Engineer: The target is the CRISPR type III-B/RAMP module-associated protein Cmr5, from Bacillota.

Target sequence: MENKRKIDEYIPKAINSLSKNKKIVINGEIKSGFAGQIATFSVAVSTGSLLSAVAFFSEKKQSAVERQELMNVIYEIITGESASGNDTNNSKAVLLSYVKKKYEQTHSQKGDVGSLLDYGQLQQDILNAAIAVKLAINFFPKEKNKGENGR

Starting minibinder: SDRLIRLFLRTMEEELIKILVELREAREAGDPERAEELWDRFENLVRALKNWKENGRISDEQFEAVMAKVRAVQ

Predicted starting complex, target first:
């Protein structure tokens, strides 16, 4: 049950990161589509590779559902560092850079079994963070046009 | 589930209280831009919690219990 305890540890961090992200949470409501995107990310990691999934989701898109912001949330959960401290004019993808660094350590000739275990642990930590994000998203009210109080 | 609801309520209470403490510190330090950011975040979290109550995810009693503790920090 180590993963369940990690997910529970990550849930408060996910709430905190989401509540600060004005591209995901607006007026206390989450834009529709983010729950589907985080679920798709989890599947992509599980069935493909961590690096490929993070690279694909870090691609900047002009849409109502900016999936790269989910990568920023995961980065903040995993590292405890703010994703917003980077130069956004260069469109830097902080989680991708972090995962690339860990991936390259597994290819180093100075790498060893310990480096492989660290990368595997990172993948599991990111999957657990994604579950925590999905749970946190589901507790925020969803943005809606229909059924809104007509005030 | 009840466990997740209690976790979220505890988390919201703790975050709202933390924001109020940080808001007081920002005002004492003469940092109005940080104070505005903290107040905006506070409002977003209170609105989300209020919508939980309005959508039936938590009871009026649960909502008021959180807000009473938050108000006591003033």
């Amino acid at each position: 049950m180590e993963n369940k305890r990690k997910i529970d540890e990550y849930i408060p961090k996910a709430i905190n990161s989401l509540s600060k992200n004005k591209k995901i949470v607006i007026n206390g409501e989450i834009k529709s589509g983010f729950a589907g995107q985080i679920a798709t990310f989890s599947v992509a990691v599980s069935t493909g590779s961590l690096l490929s999934a993070v690279a694909f989701f870090s691609e900047k898109k002009q849409s109502a559902v900016e999936r790269q912001e989910l990568m920023n949330v995961i980065y903040e959960i995993i590292t405890g560092e703010s994703a917003s401290g980077n130069d956004t004019n260069n469109s830097k993808a902080v989680l991708l850079s972090y995962v690339k660094k860990k991936y390259e350590q597994t290819h180093s000739q100075k790498g060893d079994v310990g480096s492989l275990l660290d990368y595997g642990q990172l993948q599991q930590d990111i999957l657990n963070a994604a579950i925590a994000v999905k749970l946190a998203i589901n507790f925020f009210p969803k943005e809606k046009n229909k059924g809104e109080n007509g005030r | 589930s009840d466990r997740l609801i209690r976790l979220f309520l505890r988390t919201m209470e703790e975050e709202l209280i933390k924001i109020l403490v940080e808001l007081r510190e920002a005002r004492e330090a003469g940092d109005p831009e940080r104070a505005e950011e903290l107040w905006d975040r506070f409002e977003n979290l209170v609105r989300a919690l209020k919508n939980w109550k309005e959508n039936g995810r938590i009871s009026d009693e649960q909502f008021e219990a959180v807000m009473a503790k938050v108000r006591a920090v003033q």

Analyst: Every structure and outcome here is computed rather than measured.

Engineer: Leu4Asp + Leu7Trp in the binder: good idea or bad idea for binding?

Analyst: Bad idea; predicted binding drops. In helix 1, Leu4 grazes target Ile11 and Leu135, and Leu7 rests on Ile11. The variant has no reliable pose, but charge or bulk may suit this greasy patch poorly.

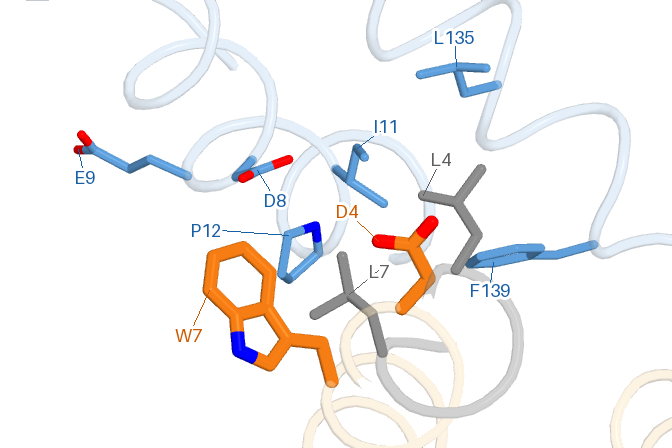
Leu4Asp + Leu7Trp near target Ile11 and Leu135, with old side chains gray, new ones orange and target residues blue. Only one of the repeated predictions is pictured each time, with dashes for its possible hydrogen bonds; the text counts only contacts that most of the models share.

Engineer: Is binding worse or better with Arg41Lys + Ala48Leu?

Analyst: Worse, as modelled. In helix 2, Arg41 hydrogen-bonds to target Asn16, and Ala48 sits against target Phe140. The variant's placement is uncertain; lysine may fall short, or leucine may crowd the ring.

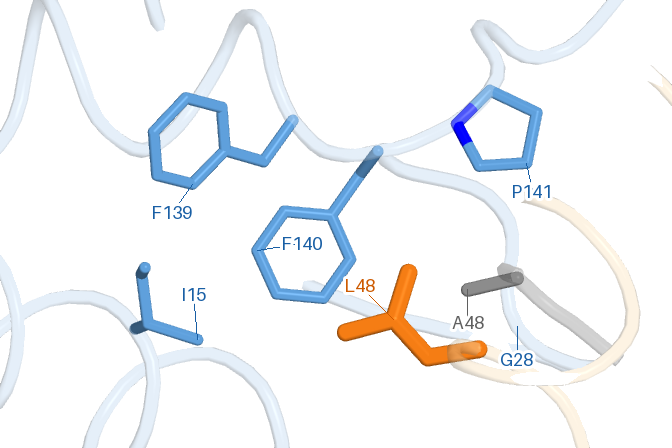
Ala48Leu near target Phe139, Phe140 and Pro141.

Engineer: What does Leu4Trp + Arg57Val do to affinity?

Analyst: Lowers it, by prediction, leaving no dependable pose. Tryptophan adds bulk where Leu4 only brushes the target, and valine cannot make the side-chain hydrogen bond from the binder's loop to target Asn138's backbone. Either could matter.

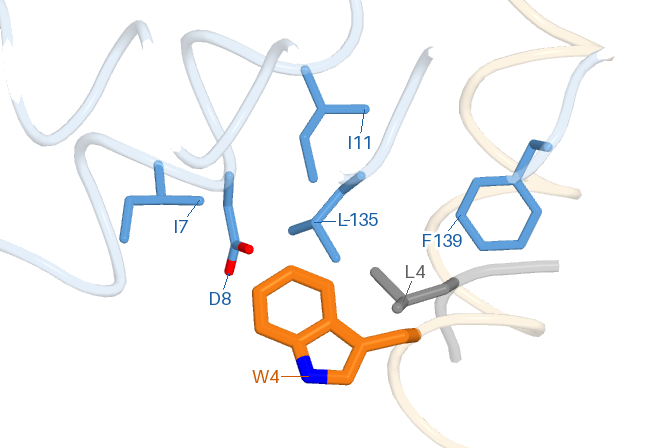
Leu4Trp near target Ile11, Leu135 and Phe139.

Engineer: What is the expected affinity change for Leu7Arg + Asn44Ile?

Analyst: A decrease. Arginine puts charge where Leu7 meets target Ile11, while isoleucine removes a polar group from helix 2 beside target Asn27 and Gly28. Both are plausible mismatches, though the new contacts are unresolved.

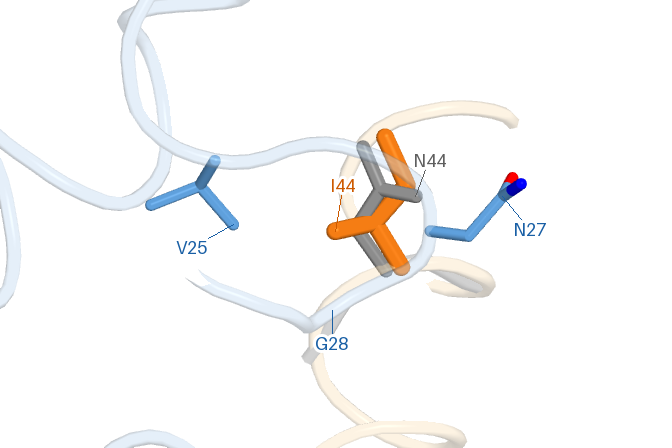
Asn44Ile, laid onto the earlier design's pose, near target Val25, Asn27 and Gly28.

Engineer: If the binder carried Ile5Leu + Arg57Tyr, would binding get stronger?

Analyst: No, it is predicted to weaken. Ile5, in helix 1, has no lasting target contact, so disturbing Arg57's bond to target Asn138 is a possible cause, but the pose is too uncertain to tell.

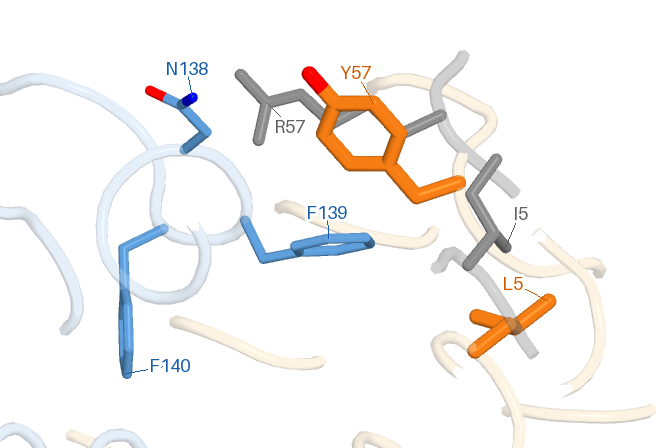
Ile5Leu + Arg57Tyr, with target Asn138, Phe139 and Phe140.

Engineer: Does Phe8Tyr + Asn44Met strengthen the binder's hold?

Analyst: No, computed binding gets weaker, without a trustworthy pose. Helix 1's Phe8 nestles among target Ile11, Ile15, Leu135, Ala136 and Phe139, where a hydroxyl may be costly to bury. Methionine also takes away Asn44's amide.

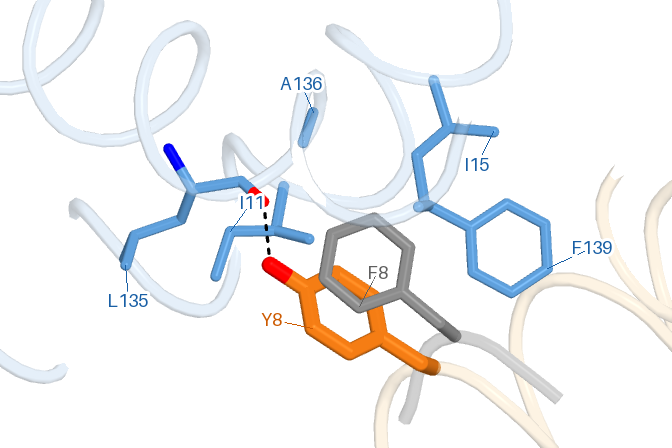
Phe8Tyr among target Ile11, Ile15, Leu135, Ala136 and Phe139.

Engineer: Asn51Phe + Arg57Gly: good idea or bad?

Analyst: Bad; expected binding falls. Asn51, in helix 2, lies against target Pro141, where a ring may not fit, and glycine removes the side chain reaching target Asn138. No clear pose emerges to check either explanation.

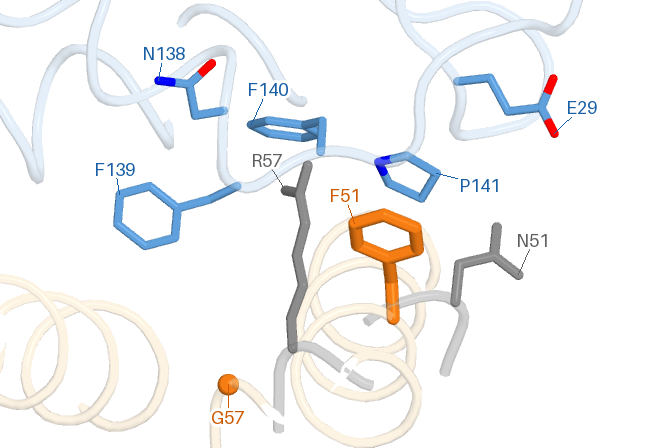
Asn51Phe + Arg57Gly near target Asn138, Phe139 and Pro141.

Engineer: Worse or better with Glu15Gln + Trp52Phe?

Analyst: Predicted to be worse. Helix 1's Glu15 only skims target Asn16, but helix 2's Trp52 leans on target Phe139 and hydrogen-bonds to its backbone. Phenylalanine lacks that donor, which may matter, although the variant's position is unsettled.

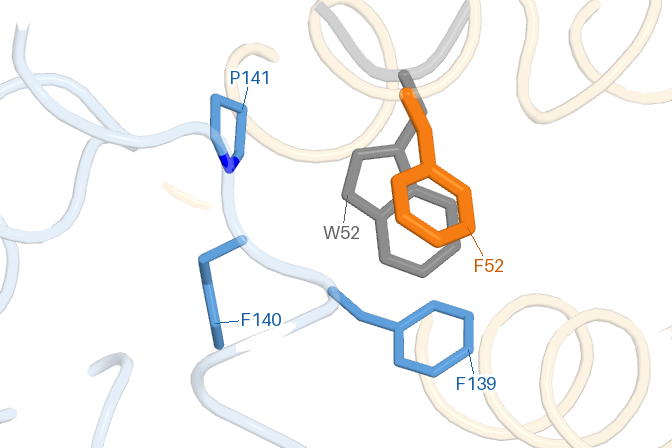
Trp52Phe, laid onto the earlier design's pose, near target Phe139, Phe140 and Pro141.

Engineer: What does Leu7Ile + Val46Ala do to affinity?

Analyst: Raises it, in the prediction, making this the current lead. Leu7 meets target Ile11, whereas Ile7 also reaches Asp8 and Pro12, suggesting a snugger fit. Position 46, in helix 2, makes no consistent target contact before or after, but could contribute indirectly.

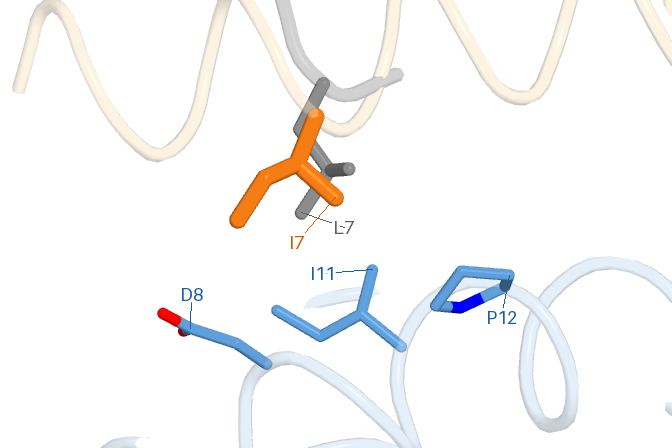
Leu7Ile against target Asp8, Ile11 and Pro12.

Engineer: What affinity change is expected from adding Arg3Tyr + Arg57Gly?

Analyst: A large decrease, with no credible pose. Tyrosine cannot keep the salt bridge from helix 1's Arg3 to target Asp8, and Arg57's side chain goes too. The two losses may compound.

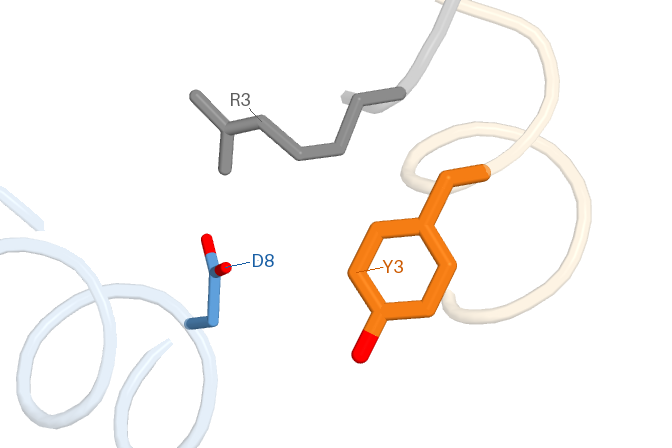
Arg3Tyr beside target Asp8.

Engineer: Would Asp40Asn + Arg41Leu make binding stronger?

Analyst: No, the expectation is weaker binding. In the current lead's helix 2, Asp40 forms a salt bridge with target Lys22, while Arg41 hydrogen-bonds to Asn16 and lies along Ser19 and Lys20. Removing both charges probably suits this polar stretch poorly, though the new pose is doubtful.

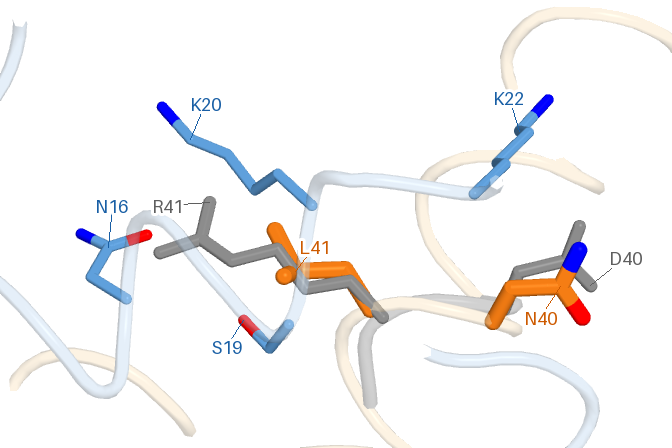
Asp40Asn + Arg41Leu near target Asn16, Ser19, Lys20 and Lys22.

Engineer: Does Phe8Leu + Leu45Phe tighten the hold?

Analyst: No, predicted binding gets much weaker, and no convincing pose remains. Leucine may underfill Phe8's hydrophobic site, while a ring in helix 2 may crowd target Ser19, which Leu45 touches.

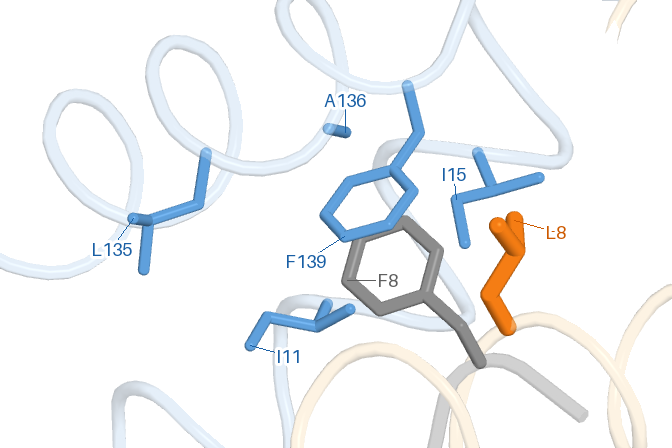
Phe8Leu among target Ile11, Ile15, Leu135, Ala136 and Phe139.

Engineer: Met12Val + Ala48Gly: good idea or bad?

Analyst: Good; modelled affinity rises sharply, and this becomes the current lead. In helix 1, Met12 grazes target Ile15, whereas Val12 settles against Phe139. Gly48 gives up alanine's packing on target Phe140 and only brushes Phe139 through Pro141. Binder Phe8 gains contact with target Leu135, although Arg57 loses its bond to Asn138. Smaller residues may let the helices seat better, but neither mutation is isolated.

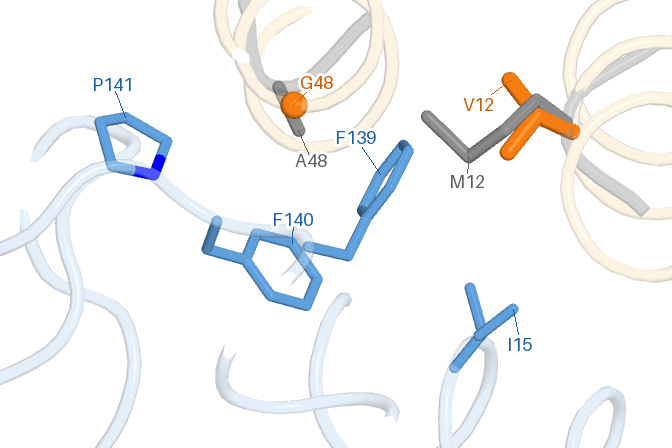
Met12Val + Ala48Gly near target Ile15, Phe139, Phe140 and Pro141.

Engineer: Is binding worse or better with Asn51Leu + Trp52Met?

Analyst: Much worse, as computed. The new side chains still touch target Pro141 and Phe139 respectively, but Asn51's hydrogen bond to Phe139's backbone disappears. Binder Asn44 also leaves target Val25, and Arg47 shifts its packing from Glu29 to Asn27. Nonpolar contact alone seems insufficient here.

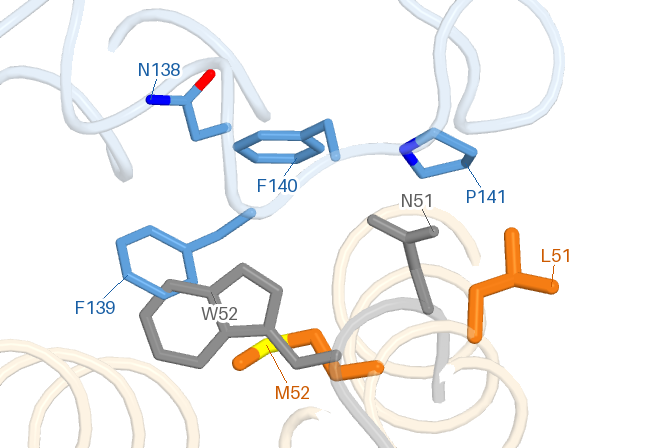
Asn51Leu + Trp52Met near target Asn138, Phe139, Phe140 and Pro141.

Engineer: What does Phe8Tyr + Arg47Lys do to affinity?

Analyst: The prediction is that it falls. Tyr8 keeps target Ile11 and Ile15 but trades packing on Leu135, Ala136 and Phe139 for a hydrogen bond to Leu135's backbone. In helix 2, Lys47 keeps arginine's bond to target Asn27's backbone and touches Gly28, but loses the salt bridge to Glu29. A new bond from Trp52 to target Asn138's backbone apparently doesn't compensate.

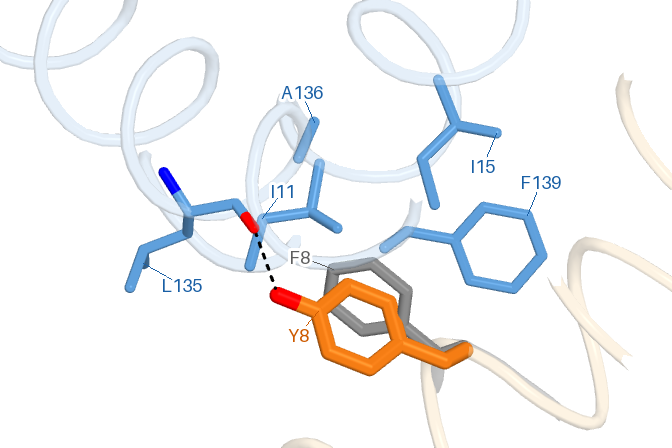
Phe8Tyr with target Ile11, Ile15, Leu135, Ala136 and Phe139.

Engineer: What is the expected change for Leu45Val + Leu49Ala?

Analyst: A decrease in affinity. Leu45 rests on target Ser19, which Val45 only skims, along with Ile15 and Phe139. Position 49, also in helix 2, grazes target Phe139 either way. Trimming both may leave gaps.

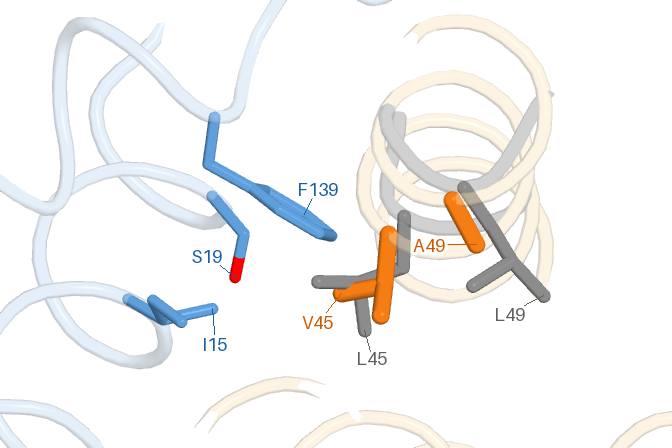
Leu45Val + Leu49Ala near target Ile15, Ser19 and Phe139.

Engineer: If the binder carried Arg47Lys + Trp52Gln, would binding get stronger?

Analyst: Yes, it is predicted to get much stronger, so both mutations stay. Gln52 keeps tryptophan's contact with target Phe139 and adds hydrogen bonds to the backbones of Asn138 and Phe139. Lys47 again holds target Asn27 and touches Gly28 while giving up Glu29. Binder Arg57 regains its Asn138 bond, Leu4 packs against Ile11 and Asn51 against Phe140, though Phe8 loses Leu135 and Ala136. Glutamine's amide plausibly suits the exposed backbone, but neither mutation appears alone.

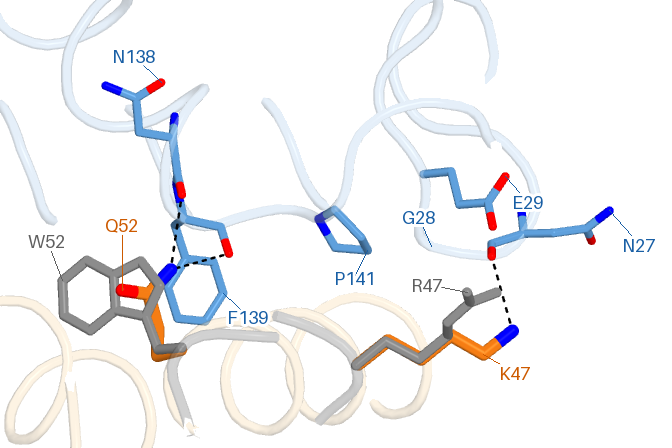
Arg47Lys + Trp52Gln with target Asn27, Gly28, Glu29, Asn138 and Phe139.

Engineer: Which design comes out best overall?

Analyst: That round's design, carrying Leu7Ile + Met12Val + Val46Ala + Arg47Lys + Ala48Gly + Trp52Gln. It has a confidently modelled interface and far better predicted binding than the start.

Final sequence: SDRLIRIFLRTVEEELIKILVELREAREAGDPERAEELWDRFENLAKGLKNQKENGRISDEQFEAVMAKVRAVQ

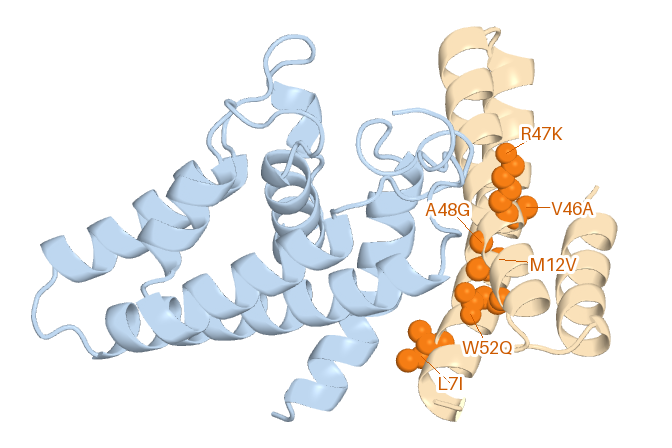
The final complex, with the target pale blue, the binder pale orange and side chains that differ from the start as orange spheres.

Engineer: So what does this target want from a binder?

Analyst: The predictions favor hydrophobic side chains on helix 1: Leu4, Ile7, Phe8 and Val12 cover target Ile11, Pro12, Ile15, Leu135 and Phe139, with Arg3 pairing with target Asp8 alongside. On helix 2, they favor Arg41 and Leu45 against target Lys20 and Ser19, and a tiny residue at 48. Polar side chains reach the target's backbone: Asn44 to Ser19 and Gly28, Lys47 to Asn27, and Asn51, Gln52 and the loop's Arg57 to the stretch from Asn138 to Phe140.

Since the mutations come in pairs, individual effects are inferred. The predictions argue against charge or large rings at binder positions 4 and 7, tyrosine or leucine at 8, resizing Leu45, removing Arg3 or Arg57, and purely nonpolar replacements at 41, 44, 51 and 52.